Nanobody design against a clostridial methyltransferase

The target is methylated-DNA--protein-cysteine methyltransferase from Clostridia, possibly a single domain of it.

Target sequence: MHQTHFYTYTTILGSITIADNGSAITHLIIGDPSTGIVASDANRIKGETPLILEAHRQLEAYLKGTRQSFDLPLAPAGTDFQQKVWNALREIPYGTTQTYTDIARAIGSPSASRAVGTACGRNPVLILTPCHRVIGTNGKLTGFAAGLDVKAALLQLEQANQHNENKGS

Starting nanobody, numbered sequentially along the chain: EVQLVESGGGLVQPGGSLRLSCAASDYTSSIPIMGWYRQAPGKGREFVAAIARSGRTLYADSVKGRFTISRDNSKNTVYLQMNSLRAEDTAVYYCAALSFTPFLRNYWGQGTQVTVSS

Predicted starting complex, target first:
């Protein structure tokens, strides 16, 4: 069974479109759905499946700070190299960051930091594969499919929900 | 350095109302997301409400329908109107600002006490 569905939600981050393949989440895109490759694909049927609804429920809990990790089946399409990168991204703990060089080392390709950056930019499942947790070696925010303001908001939201120790009463 | 200054806390009876405000200093542009967290004695800090620059809001389930968050983008000020207050709303309320910066410290206010008791 190869039915694919998508649905768009309004969130504090803006519009978010989630797609599945009948058994796993394949896309989570932040931004205007009219320009998104998910909603424009004629092979996808608009519909809020039980899996898409659950993904949205977990996303809302994450945004509220009551959830720090996701329990959802993911099936992003990509090359073997992209899959290695995306798998390594999912190991980055909530509220922390790693560099592109750290990820290149983790996947056994220590000289491939530029290719890692490209794979991060091709991440089809934003937030659930936490590419926002990867930053440049100088500590600066670089590249994010939904824009640097959203990347910064995700990082700041994660720190706020970790109960930052610098905010004693 | 960003400074957040909360005001509006106090003592109120159950069913009463309070309005909190929080002003962010040292910014010349709107902060993307501002919000409120609270911490009751002996408990962890919990999310209360947030508002984006666009006006989109997010509320914790425990306060939805009773609290209203709003903001004045020109002043980088966020407000929390708290209605139908309950004893479980007693906490120190902290303002938070989520914005782009290479330095993530100093995004919390000092807190303002809200006490709901009969």
């Amino acid at each position: 069974m190869h039915q694919t569905h998508f649905y768009t939600y309004t969130t504090i981050l803006g519009s978010i479109t989630i797609a599945d393949n009948g058994s796993a989440i394949t896309h989570l895109i932040i931004g205007d759905p009219s320009t998104g490759i998910v909603a424009s694909d004629a092979n996808r049927i608009k519909g809020e499946t039980p899996l898409i609804l659950e993904a949205h429920r977990q996303l809302e809990a994450y945004l509220k700070g009551t959830r720090q990790s996701f329990d959802l089946p993911l099936a992003p399409a990509g090359t073997d190299f992209q899959q290695k990168v995306w798998n390594a991204l999912r190991e980055i703990p909530y509220g922390t960051t790693q560099t592109y060089t750290d990820i290149a080392r983790a996947i056994g390709s220590p000289s491939a930091s530029r290719a890692v950056g490209t794979a991060c930019g091709r991440n089809p499942v934003l937030i659930l594969t936490p590419c926002h947790r990867v930053i440049g070696t100088n500590g600066k925010l670089t590249g994010f499919a939904a824009g640097l303001d959203v990347k910064a908001a995700l990082l700041q939201l994660e720190q706020a929900n970790q109960h930052n120790e610098n905010k004693g009463s | 350095e960003v400074q957040l200054v909360e005001s509006g806390g106090g003592l109120v009876q159950p069913g009463g109302s309070l309005r909190l405000s929080c002003a962010a200093s040292d910014y010349t542009s709107s902060i993307p997301i501002m919000g409120w967290y609270r911490q009751a004695p002996g408990k962890g800090r919990e999310f209360v409400a947030a508002i984006a620059r666009s006006g989109r809001t997010l509320y914790a389930d425990s306060v939805k329908g009773r609290f209203t968050i709003s903001r004045d983008n020109s002043k980088n000020t966020v407000y929390l109107q708290m209605n139908s207050l309950r004893a479980e709303d007693t906490a120190v309320y902290y303002c938070a600002a989520l914005s782009f910066t290479p330095f993530l410290r100093n995004y919390w206010g000092q807190g303002t006490q809200v006490t709901v008791s009969s």

All structures and outcomes here come from computed models assessed at the interface, not from measurements.

1. The binder's Ile51, in CDR2, only grazes target Ile12. What does replacing it with Gln do? Predicted affinity is about the same, and the parent stays. Gln grazes Ile12 too, suggesting that this position contributes little directly. Elsewhere, binder Tyr37 loses target Asn161 and binder Leu98 loses target Leu157, at no evident net cost.

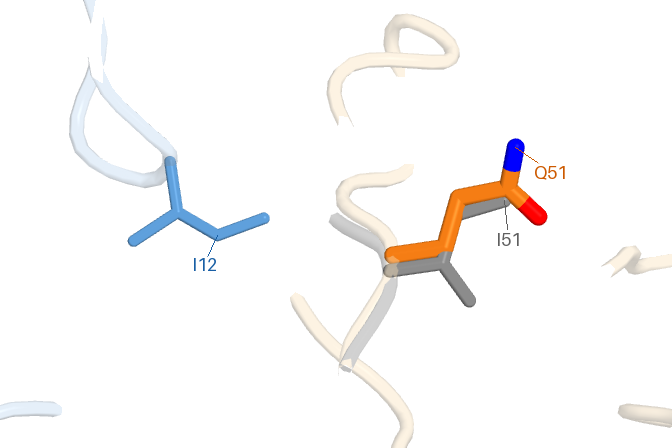
Ile51 to Gln beside target Ile12, with the old side chain gray, the new one orange and target residues blue. Here and below, any dashes link polar atoms that lie close in one sampled model; the description keeps to bonds found in a majority of the models.

2. Leu58 in CDR2 packs against target Ile12, Leu63 and Lys64, while the backbone of Ser99 in CDR3 hydrogen-bonds to target Gln156. What follows from Leu58 to Tyr with Ser99 to Thr? The variant is predicted to bind worse and is dropped. It has no reliable pose. Tyr may be too bulky for the leucine's site, but the two effects cannot be separated.

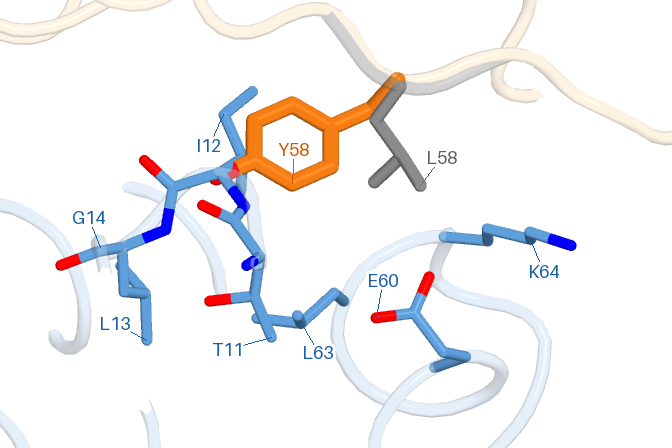
Leu58 to Tyr, laid onto the parent's pose, near target Ile12, Leu63 and Lys64.

3. Can Leu58 to Ile alone preserve the fit against target Ile12, Leu63 and Lys64? The predicted loss is large, so Leu stays. Again the model finds no dependable placement. Ile is similarly hydrophobic but branches nearer the backbone, so shape probably matters here.

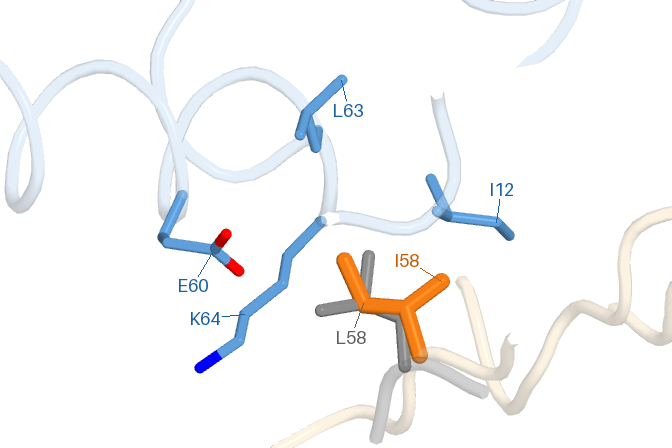
Leu58 to Ile among target Ile12, Glu60, Leu63 and Lys64.

4. Arg56 in CDR2 lies against target Thr10 and Gly14 and hydrogen-bonds to the Thr11 backbone. Phe100 in CDR3 rests on target Leu141 and Ala152. How do Arg56 to Asn and Phe100 to Thr fare? Predicted affinity is much higher, and this becomes the parent. Asn keeps the hydrogen bond and packs on Thr10 and Thr11, while Thr100 merely brushes target Gln156. Binder Asn106 now packs against Gln156 and bonds to its backbone. Smaller side chains may let the loops settle closer, though neither replacement earns separate credit.

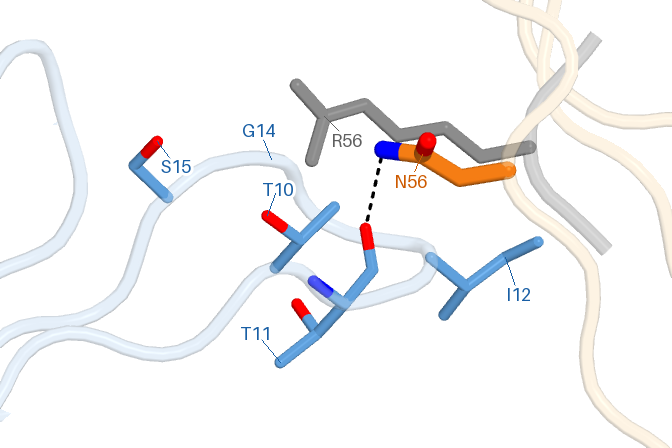
Arg56 to Asn near target Thr10, Thr11 and Gly14.

5. Pro32 in CDR1 has no lasting target contact; in CDR3, Leu98 packs on target Leu157 and Phe103 skims Gln156. What about Pro32 to Ile, Leu98 to Ile and Phe103 to Pro? Together they give a predicted gain and are carried forward. Ile32 meets target Asp149, Ile98 meets Ala153 and Gln156, and Pro103 makes no steady contact. Binder Thr100 and Asn106 gain packing on target Asp149 and Ala160 respectively, while binder Leu104 and Arg105 give up contacts. Broader coverage of this helix may explain the gain.

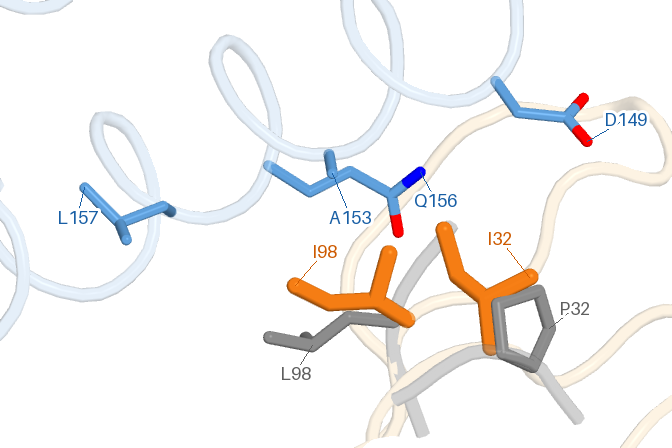
Leu98 to Ile and Pro32 to Ile beside target Asp149, Ala153, Gln156 and Leu157.

6. Binder Ile32 touches target Asp149, Ser99 bonds to Gln156, and Asn106 in CDR3 engages Gln156 and Ala160. What do Ile32 to Pro, Ser99 to Asp and Asn106 to Arg bring? Predicted affinity is far lower, and the parent stands. Pro32 and Asp99 scarcely reach their partners, and binder Tyr37 loses its hydrogen bond to target Asn161. Arg106 retains the packing and bonds to Gln156 through its own backbone. The scattered losses probably add up.

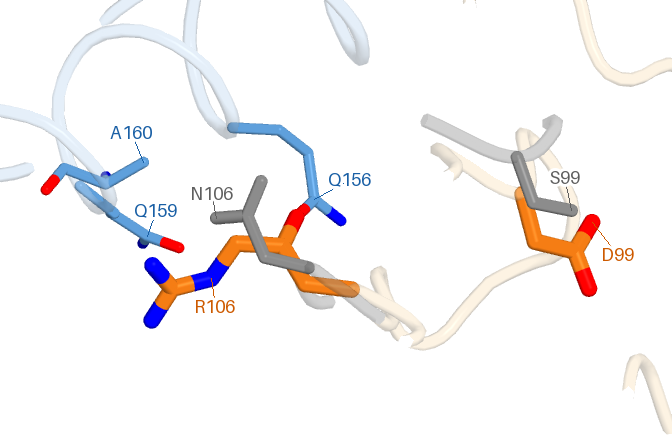
Asn106 to Arg and Ser99 to Asp near target Gln156, Gln159 and Ala160.

7. Thr57 in CDR2 grazes target Ile12, where Leu58 packs, and Ser99 bonds to target Gln156. What happens with Thr57 to Glu, Leu58 to Tyr and Ser99 to Met? The design is predicted to bind much worse and is discarded. The nanobody docks differently: Tyr58 lies on target Leu53, Glu54 and Arg57, bonding to Glu54; Met99 brushes target Ser23 and Pro73; Glu57 holds nothing steadily. The combination apparently disfavors the original site.

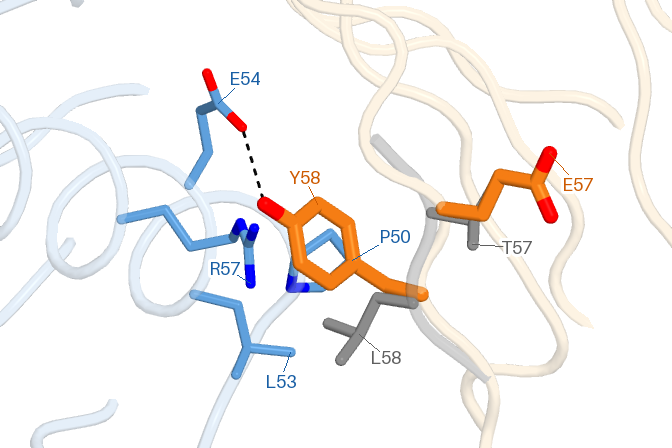
Leu58 to Tyr and Thr57 to Glu, with the parent laid onto the new pose, near target Leu53, Glu54 and Arg57.

8. Leu58 sits against target Ile12, Leu63 and Lys64, Arg105 in CDR3 skims target Gln156, and Asn106 engages Gln156 and Ala160. How does the parent respond to Leu58 to Ile, Arg105 to Asn and Asn106 to Asp? A large predicted loss rules out the set. Ile58 keeps the leucine's partners this time, and Asn105 still skims Gln156. Asp106 bonds to the Ala160 backbone but loses the packing, a plausible cost, although step 3 also casts suspicion on Ile58.

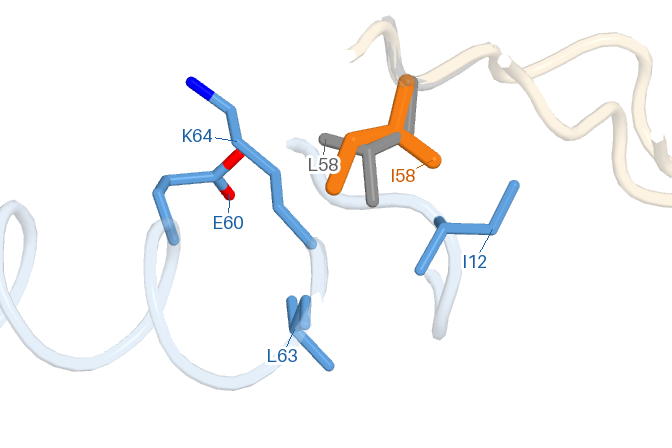
Leu58 to Ile against target Ile12, Glu60, Leu63 and Lys64.

9. Tyr59 in CDR2 lightly touches target Lys64, as Arg105 does target Gln156. Do Tyr59 to Asp and Arg105 to Gly matter? Predicted affinity is lower, so neither is kept. Both contacts remain faint, but binder Asn106 loses its packing on target Ala160. The cause may be indirect, perhaps Gly loosening CDR3.

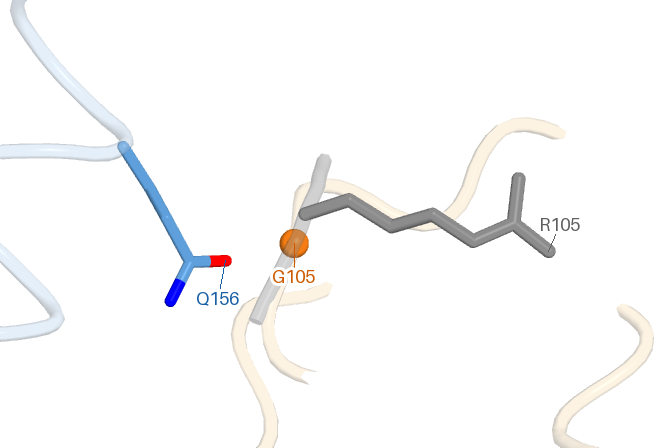
Arg105 to Gly beside target Gln156.

10. Ala52 in CDR2 packs on target Ile12, and Arg105 grazes target Gln156. What comes of Ala52 to Phe with Arg105 to Ser? The pair is predicted to bind far worse and is set aside. No trustworthy pose emerges. A ring may not fit where a methyl group meets Ile12, though Ser105 could contribute.

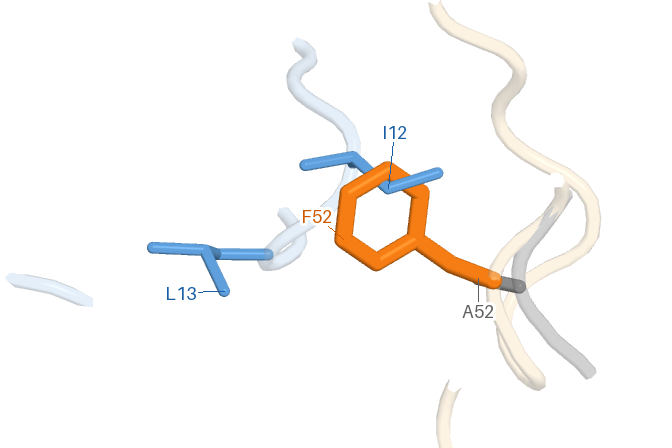
Ala52 to Phe, laid onto the parent's pose, near target Ile12 and Leu13.

11. With Ile32 on target Asp149 and Asn106 on target Gln156 and Ala160, what do Ile32 to Pro and Asn106 to Lys do? The predicted loss is large, and the parent is retained. Pro32 hardly reaches Asp149, and Lys106 only brushes target Gln159. Binder Leu104 picks up target Leu155, apparently too little to offset the weakened contacts at both positions.

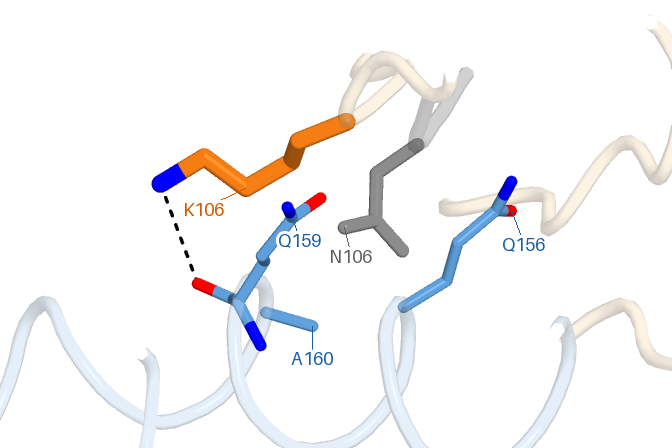
Asn106 to Lys near target Gln156, Gln159 and Ala160.

12. Binder Leu58 packs on target Ile12, Leu63 and Lys64, Ile98 on Ala153 and Gln156, and Leu104 in CDR3 on Leu141 and Ala152. What results from Leu58 to Arg, Ile98 to Tyr and Leu104 to Val? Predicted affinity is much lower, and all are rejected. The pose shifts: Arg58 meets target Leu53 and bonds to His56, Tyr98 lies on target Pro50, Leu51 and Pro73, and Val104 grazes target Ser23. Changing the charge or size of these hydrophobic anchors together probably spoils the original fit.

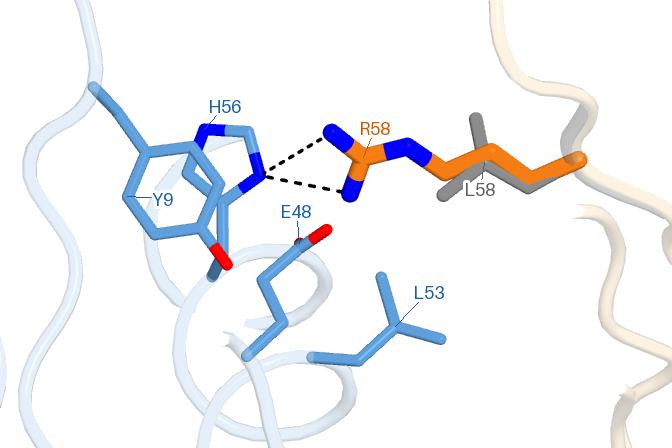
Leu58 to Arg, with the parent laid onto the new pose, near target Leu53 and His56.

13. Asn106 hydrogen-bonds to the backbone of target Gln156 and packs on Gln156 and Ala160. What does Asn106 to Pro do alone? It is predicted to bind better and becomes the parent. Pro gives up the hydrogen bond but packs on Gln156, Gln159 and Ala160, while binder Leu104 loses target Ala152. The ring probably fits the helix surface closely and may also steady CDR3.

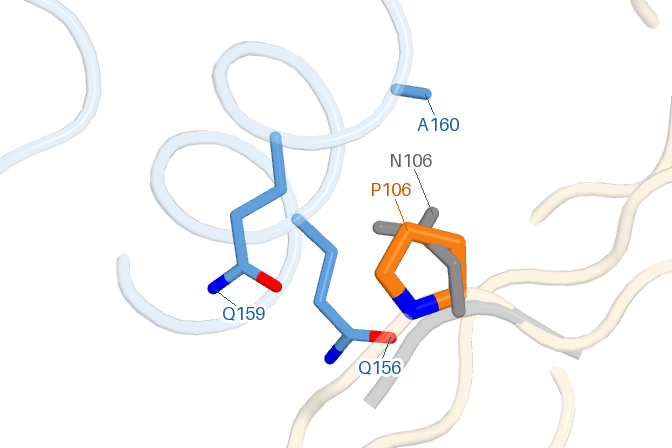
Asn106 to Pro against target Gln156, Gln159 and Ala160.

14. Ser99 bonds through its backbone to target Gln156; Leu104 does likewise to target Gln159 and packs on Leu141. How do Ser99 to Lys and Leu104 to Lys compare? They bring a predicted loss and are not adopted. Lys99 preserves its bond, which needs no particular side chain. Lys104 only grazes Gln156, and binder Pro106 loses Gln159. Removing the hydrophobic contact at 104 is the likelier cause.

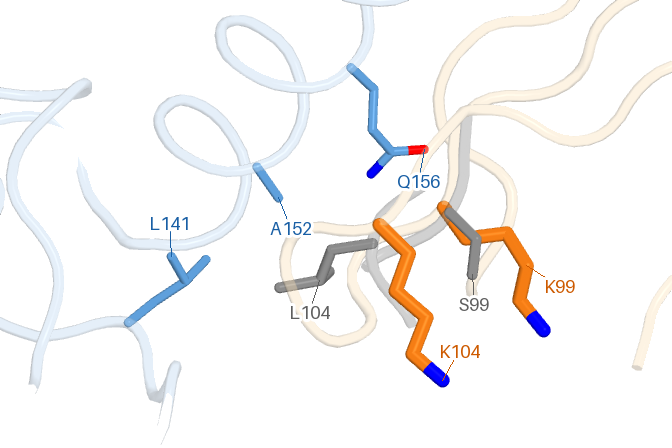
Leu104 to Lys and Ser99 to Lys near target Leu141, Ala152 and Gln156.

15. Pro106 packs on target Gln156, Gln159 and Ala160. What is the effect of Pro106 to Ala? Predicted affinity is lower, so Pro stays. Ala makes only a glancing contact with Gln156, suggesting that being small and nonpolar is not enough without the ring's surface or rigidity.

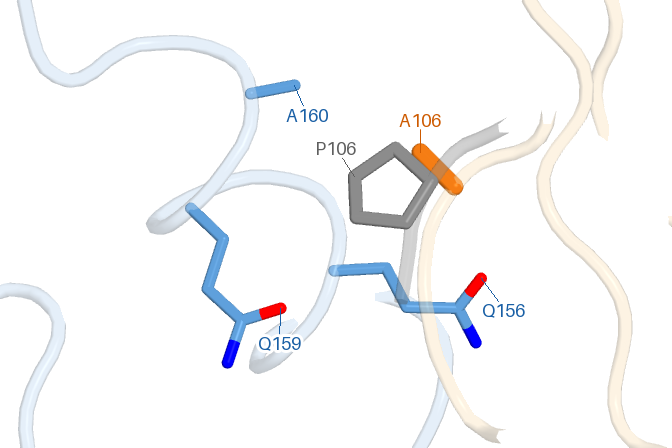
Pro106 to Ala near target Gln156, Gln159 and Ala160.

The best design comes from step 13. It has a confidently modelled interface and is predicted to bind far better than the start. It carries Pro32 to Ile, Arg56 to Asn, Leu98 to Ile, Phe100 to Thr, Phe103 to Pro and Asn106 to Pro.

Final sequence: EVQLVESGGGLVQPGGSLRLSCAASDYTSSIIIMGWYRQAPGKGREFVAAIARSGNTLYADSVKGRFTISRDNSKNTVYLQMNSLRAEDTAVYYCAAISTTPPLRPYWGQGTQVTVSS

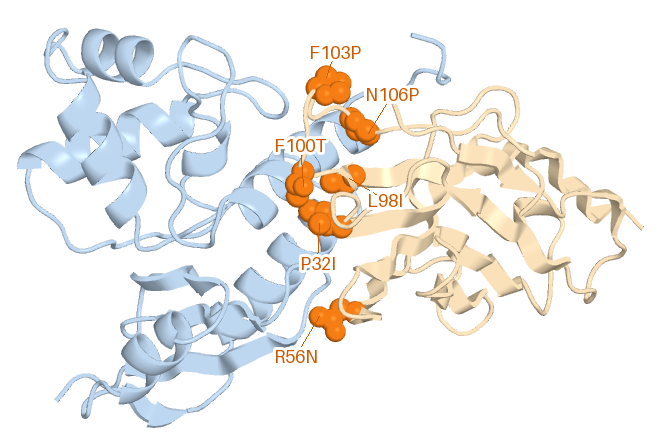
The final complex, with the target pale blue, the binder pale orange and side chains that differ from the start as orange spheres.

The predictions favor a binder that covers two patches. Around target Ile12, Leu63 and Lys64, they favor Leu58 in particular, a small Ala52 and a compact, polar Asn56 bonding to the target's Thr11 backbone. Framework Phe47 packs on target Lys64, and framework Asp61 forms a salt bridge with it.

Along the target helix from Asp149 to Asn161, they favor close packing from binder Ile32, Ile98, Thr100 and especially Pro106, with a hydrophobic Leu104 reaching target Leu141. The backbones of binder residues 99 and 104 bond to target Gln156 and Gln159. Framework Tyr37 and Trp108 cover target Ala160, with Tyr37 also bonding to Asn161.

The predictions argue against Ile at binder position 58 and Ala at 106. Less certainly, since they appear only in combinations, they disfavor Tyr or Arg at 58, large rings at 52 or 98, a return to Pro32, and charged side chains at 104 or 106.